# Engineering a minibinder against methylated-DNA--protein-cysteine methyltransferase

Target, a bacterial methylated-DNA--protein-cysteine methyltransferase: MIHYRTIDSPIGPLTLAGHGSVLTNLRMLEQTYEPSRTHWTPDPGAFSGAVDQLNAYFAGELTEFDVELDLRGTDFQQRVWKALLTIPYGETRSYGEIADQIGAPGAARAVGLANGHNPIAIIVPCHRVIGASGKLTGYGGGINRKRALLELEKSRAPADLTLFD

Starting minibinder, 66 residues: MKEELLRKVEKARSKFSEEDYQRAVAIIEKYGDLEMGYKFFRALMRAAYKPKAFLQKAEIVAELLQ

Here is the predicted structure of the unmutated complex.
Amino acid sequence: MIHYRTIDSPIGPLTLAGHGSVLTNLRMLEQTYEPSRTHWTPDPGAFSGAVDQLNAYFAGELTEFDVELDLRGTDFQQRVWKALLTIPYGETRSYGEIADQIGAPGAARAVGLANGHNPIAIIVPCHRVIGASGKLTGYGGGINRKRALLELEKSRAPADLTLFD
Amino acid sequence: MKEELLRKVEKARSKFSEEDYQRAVAIIEKYGDLEMGYKFFRALMRAAYKPKAFLQKAEIVAELLQ
Repeated sequence: MIHYRTIDSPIGPLTLAGHGSVLTNLRMLEQTYEPSRTHWTPDPGAFSGAVDQLNAYFAGELTEFDVELDLRGTDFQQRVWKALLTIPYGETRSYGEIADQIGAPGAARAVGLANGHNPIAIIVPCHRVIGASGKLTGYGGGINRKRALLELEKSRAPADLTLFD
Repeated sequence: MKEELLRKVEKARSKFSEEDYQRAVAIIEKYGDLEMGYKFFRALMRAAYKPKAFLQKAEIVAELLQ
């Protein structure tokens, strides 16, 4: 059974969906590729851990999510989404760099399409993938939201991290 | 290349469970001298906060390099 909860955020309402504490979706208002919600049941108390982390992220207080994810898609989509998870907070990659990382050199447009089908926005950081020239190209939640997320991450990127220093 | 990464993991050993530490070492031993492995492990280390999260992402890097 898929439970869902909608919360407010600085970039508008966010809808979380999943089972137990495991997320299958995180969606922005009017995002492209909207899934069917026919089997989703409202649960305003769900995902409290992920919600706390999202609030901390928007406050500039969290750079690394610790949320269990259930990413479902084609093998190619999953390779792209997994590569996104390796992009550090405050950094970006080009679509071509992601294509290279997943062993599909030359597949930048296919990477862009898979990037746009990302089911779990923000936590799977599709906003961190940009054009090779540094230009922001499409984003399922709109370019303004993509810019806002990137600007937040630039202003709060830490110089030192406690784990490896 | 990989020796630098291994020294960083070793210095952080007390922050890992022994099982997770040994898995992190094994991943870096196997992939840390590959140019893309080294590049991505270094990138993960720049932003690592929690040992489990680092290990999960390092496993992803390893999976994608296979």

The target site combined a helical surface, including K82, T86 and Q101, with loops bearing E64, P88 and E91 and a tail bearing the hydrophobic L163 and F164. The binder faced it mainly through helices 3 and 4 and their connecting loop. All structures and binding outcomes described here were computed, not measured.

Each trial altered the parent sequence, meaning the best design up to that point. Substitutions always refer to the binder.

## 1. A47S

The A47S substitution was predicted to spare affinity for the target. In helix 3, alanine had rested against target P88, whereas the more polar serine only brushed that residue and a few others. The parent sequence was kept.

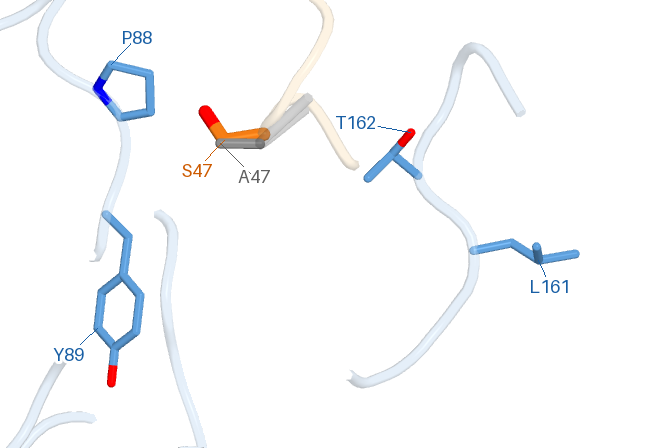
A47S near target P88, Y89, L161 and T162, with the old side chain gray, the new one orange and target residues blue. These views use one predicted model apiece and draw its polar contacts as dashes; the text follows the consensus of the predictions, so the two can differ.

## 2. K50T

The predicted binding outlook for K50T was negative. In the connecting loop, K50 had made a backbone hydrogen bond to target E64. Threonine lost it, and binder L44 and A48 lost their packing on target T86 and L163, respectively. A side chain branched so near the backbone may have distorted the loop.

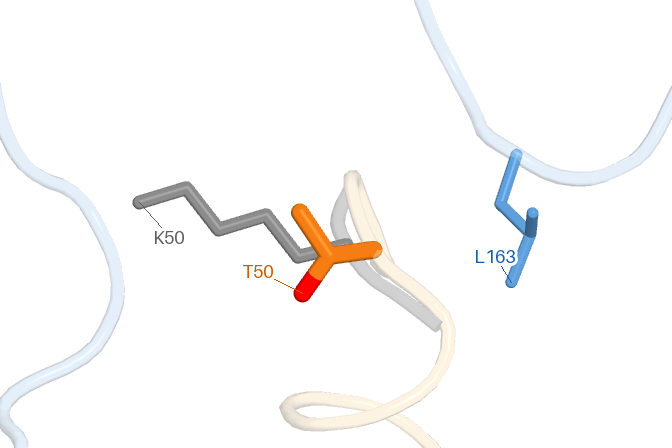
K50T near target L163, with the old binder laid onto the new pose.

## 3. A47S and A48S

Relative to the parent sequence, A47S with A48S made a poorer predicted binder. S47 gained a hydrogen bond to target E91, and loop residue S48 a backbone bond to target L163, but binder Y49 and K50 each lost an interaction with target E64. Since A47S alone had been neutral, the cost probably came from placing a hydroxyl at position 48, against the hydrophobic tail, or from the pairing.

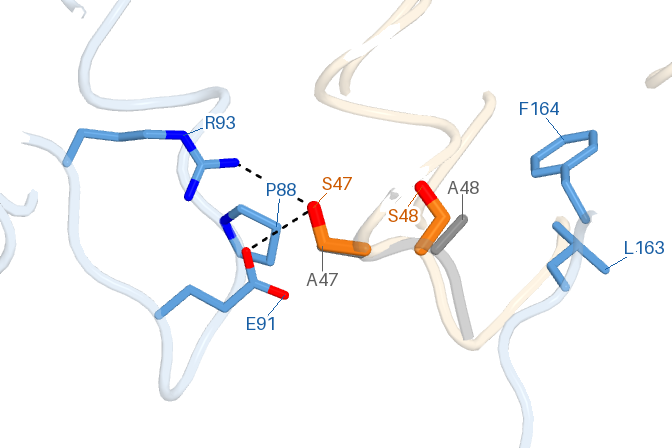
A47S and A48S near target P88, E91, L163 and F164, with the old binder laid onto the new pose.

## 4. R46S

In summary, R46S was a large predicted setback. Arginine had reached from helix 3 to form a salt bridge with target E91, despite the like charge of target R93 nearby. The short, neutral serine made no lasting contact, and binder K50 and L64 lost backbone hydrogen bonds, suggesting that the bridge steadied the wider interface.

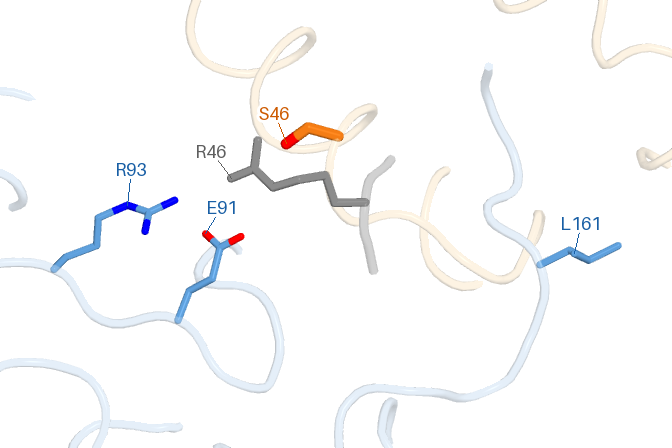
R46S near target E91, R93 and L161.

## 5. Y49R

Against the target, the Y49R variant was predicted to perform better than the parent sequence. Like tyrosine, arginine at this loop position lay against target E64 and bonded to it through the backbone, while binder F40 gained packing on target T86. A positive charge plausibly suited the acidic neighbor, although no salt bridge appeared. Y49R was carried forward.

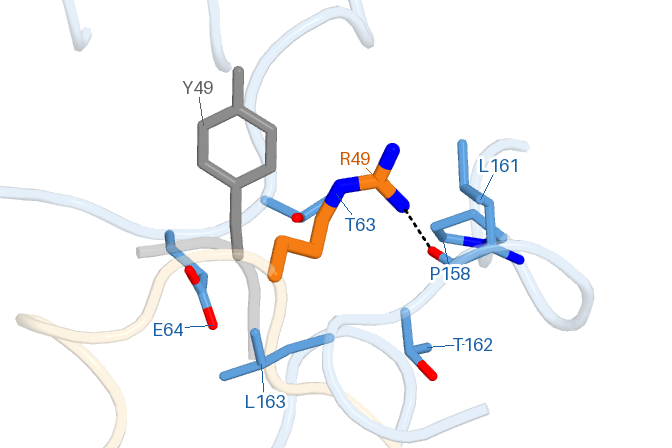
Y49R near target T63, E64, L161 and L163.

## 6. K57Y

The K57Y variant's modelled engagement with the target faded sharply. In the new parent sequence, K57 of helix 4 only grazed target E64 and L85, and tyrosine touched target F65, L85 and T86 just as lightly. These contacts hardly explained the loss, though removing a positive charge near target E64 may have mattered.

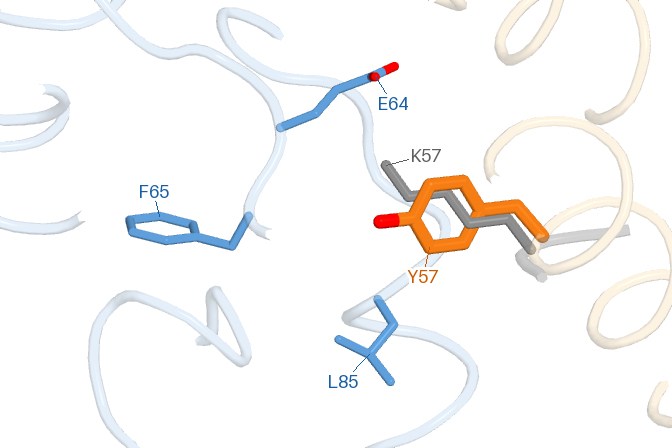
K57Y near target E64, F65 and L85.

## 7. V9R and M36A

Together, V9R and M36A severely compromised predicted affinity. V9 in helix 1 had contacted target F164, and M36 in helix 3 had lain against target D100 and Q101. The variant could not be placed reliably on the target. Either the added charge at a hydrophobic contact or the shortened side chain could have been responsible.

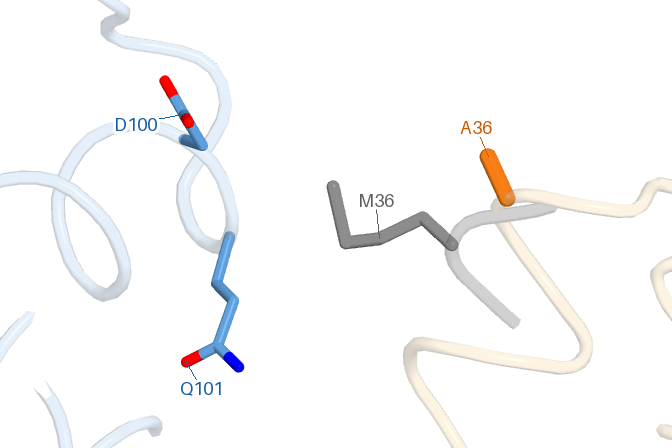
M36A near target D100 and Q101, with the variant laid onto the earlier pose.

## 8. A48N

The computed binding outlook for A48N was strongly negative. Alanine had nestled against target L163 and F164, sharing a backbone hydrogen bond with the former. Asparagine exchanged these contacts for one with target E64, and binder M36 lost its packing. As with serine, a larger, more polar residue seemed ill suited to the tail.

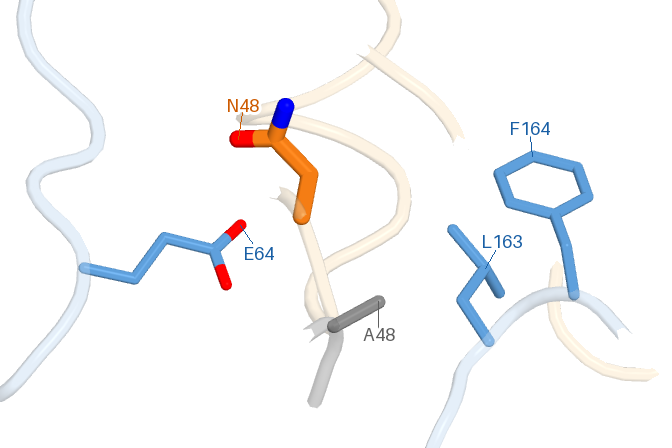
A48N near target E64, L163 and F164.

## 9. F40H and K50L

Compared with the parent sequence, F40H with K50L made a much poorer predicted binder. The ring of F40 in helix 3 had covered target T86 and Q101, while K50 had only skimmed target E64 and L163. No dependable binding pose emerged, and the effects of a more polar ring and a lost charge could not be separated.

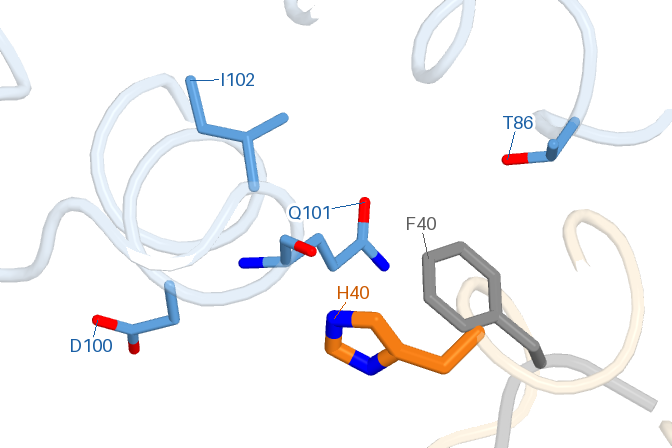
F40H near target T86, D100, Q101 and I102, with the variant laid onto the earlier pose.

## 10. E63S

E63S amounted to a predicted setback. The glutamate in helix 4 had packed against target K82 and formed a salt bridge with it, whereas serine merely brushed target R79. New packing by binder F54, V61 and L64 apparently did not make up for the lost charge pair.

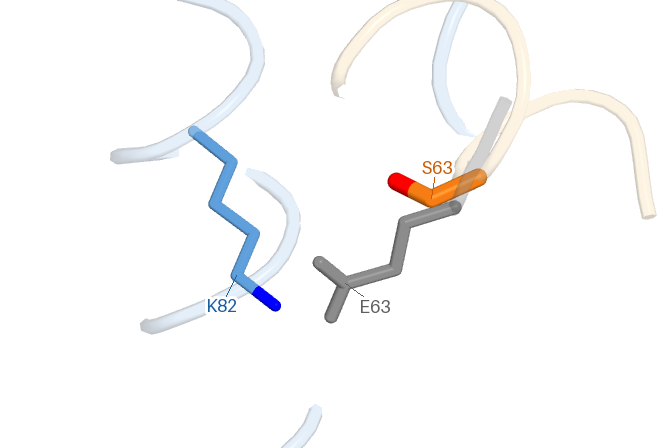
E63S near target K82.

## 11. M45I and K57A

The variant carrying M45I and K57A performed far worse than the parent sequence in the predictions. Isoleucine in helix 3 preserved methionine's contact with target F164, and A57 only grazed target T86. However, the binder shifted, and its M36, F40 and A43 each lost packing. Neither substitution could be blamed individually.

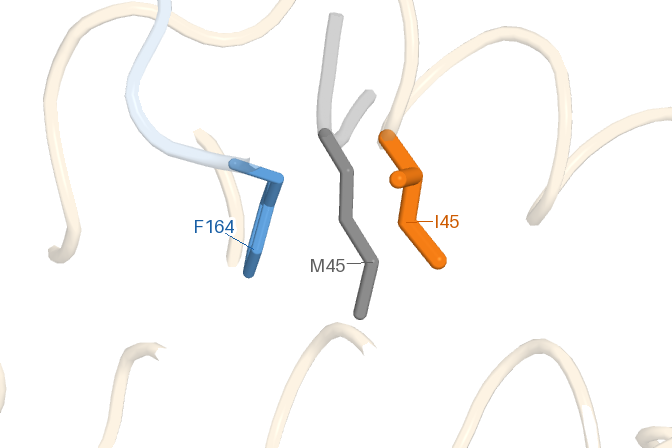
M45I near target F164.

## 12. L55E

With L55E, predicted engagement fell steeply. L55 in helix 4 had no persistent target contact, yet the variant lacked a reliable pose, so direct contacts offered no explanation. Replacing a hydrophobic residue with a charged one may have disturbed the binder's own fold.

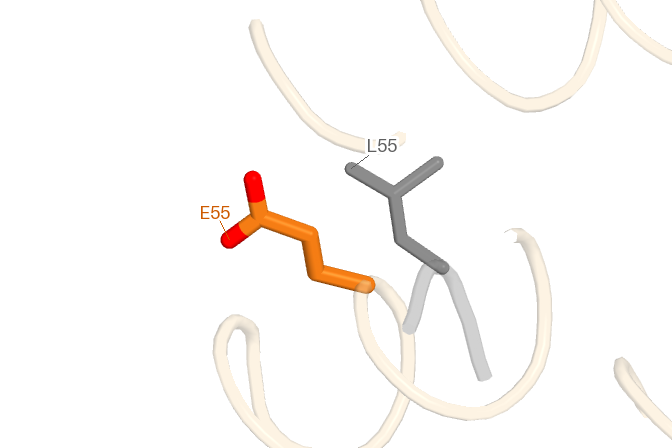
L55E laid onto the earlier pose, with no target residue close enough to be drawn.

## 13. M36F and K57Y

The M36F and K57Y pair greatly reduced predicted affinity. Position 36 left target D100 and Q101 for target R79, and binder F40 moved from target T86 and Q101 to target K82 and A83. Y57 lay against target L85 and hydrogen-bonded to the backbone of target F65. These new contacts did not rescue K57Y, which had already fared badly alone.

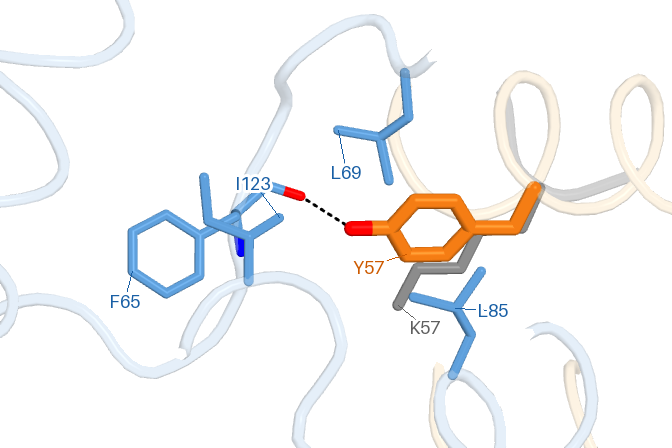
K57Y near target F65, L69, L85 and I123, with the old binder laid onto the new pose.

## 14. K57W

For K57W, the predicted outlook was very poor. Lysine's light contacts with target E64 and L85 gave way to a complex that could not be modelled with confidence. Along with K57Y, this suggested that a flexible, positive side chain suited the position better than an aromatic one.

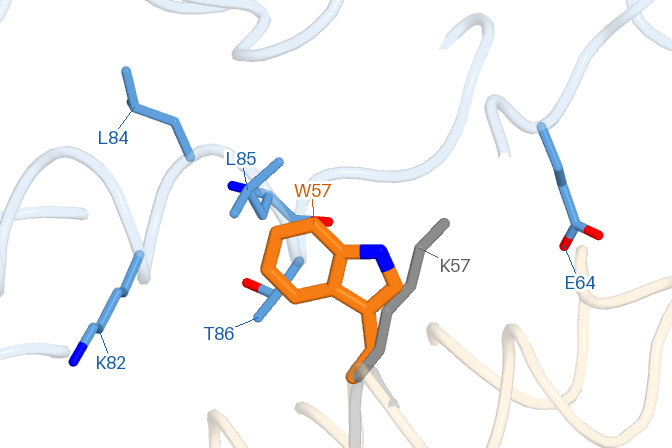
K57W near target E64, K82, L85 and T86, with the variant laid onto the earlier pose.

## 15. K50F

Relative to the parent sequence, K50F gave a weaker predicted binder. Both side chains made only glancing contact with target E64 and L163, leaving the decline unexplained by packing. Like threonine, phenylalanine removed a positive charge near an acidic target loop, a possible common cause.

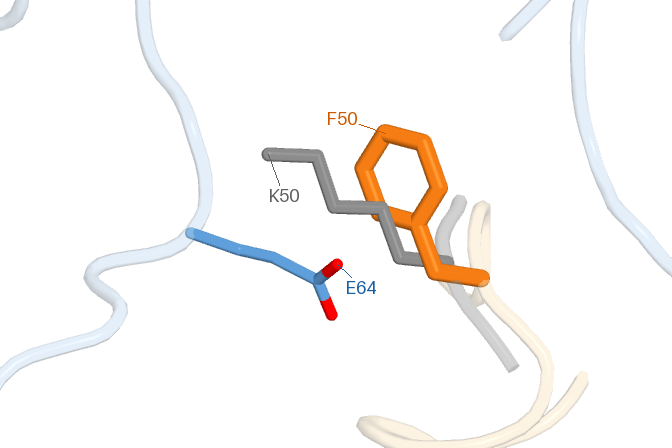
K50F near target E64.

## 16. A47S and A53V

In summary, A47S with A53V was a large predicted improvement. S47 retained the contact with target P88. In helix 4, A53 had scarcely reached target E64, whereas the larger valine packed against target E64 and D66. Binder K50 also gained packing and a salt bridge with target D66.

Because A47S had been neutral in the starting design, valine probably drove the gain by filling space beside the acidic loop, although it was never tested alone. Both substitutions were carried forward.

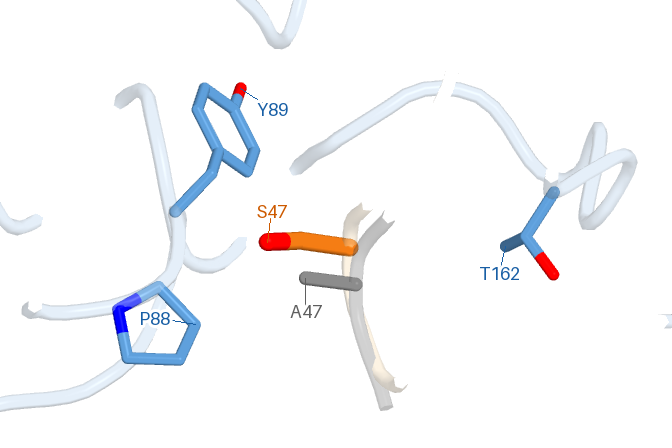
A47S near target P88, Y89 and T162.

## 17. F40S and L64R

With F40S and L64R, modelled engagement weakened drastically. F40 had rested on target Q101. Binder L64, in helix 4, had packed against target R79, A83 and Q101 and made a backbone hydrogen bond to the first of these. The variant had no trustworthy pose, perhaps through lost hydrophobic bulk, repulsion from target R79, or both.

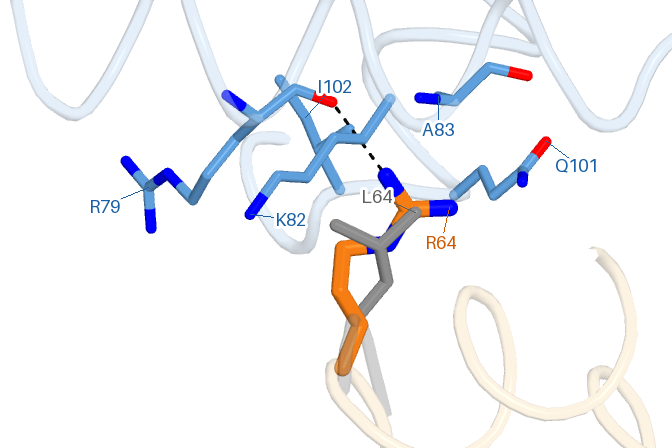
L64R near target R79, K82, A83 and Q101, with the variant laid onto the earlier pose.

## What the target wanted from a binder

The best design carried A47S, Y49R and A53V and was predicted to bind far better than the starting minibinder.

Final sequence: MKEELLRKVEKARSKFSEEDYQRAVAIIEKYGDLEMGYKFFRALMRSARKPKVFLQKAEIVAELLQ

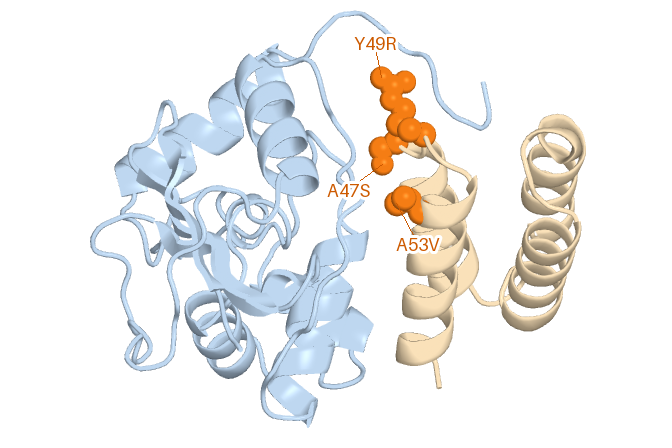
The final complex, with the target pale blue, the binder pale orange and the side chains changed by A47S, Y49R and A53V as orange spheres.

The predictions favored complementary charges: binder R46 against target E91, binder E63 against target K82, and binder R49 and K50 beside target E64 and D66, with valine at binder position 53 packing on the same loop. They also favored keeping the hydrophobic contacts. Binder A12, F16, M45, A48, P51 and F54 gathered around target L163 and F164, while binder M36, F40, L44, I60, V61 and L64 covered the helical surface.

Binder position 47 accepted alanine or serine, but position 48 preferred alanine to either polar replacement. L55 and K57 were best retained despite their lack of firm target contacts in the final complex. The changes to avoid, by these predictions, were breaking salt bridges, placing aromatic rings at binder positions 50 or 57, and introducing polar or charged side chains at hydrophobic positions, though the evidence at binder positions 9, 40 and 64 came only from paired substitutions.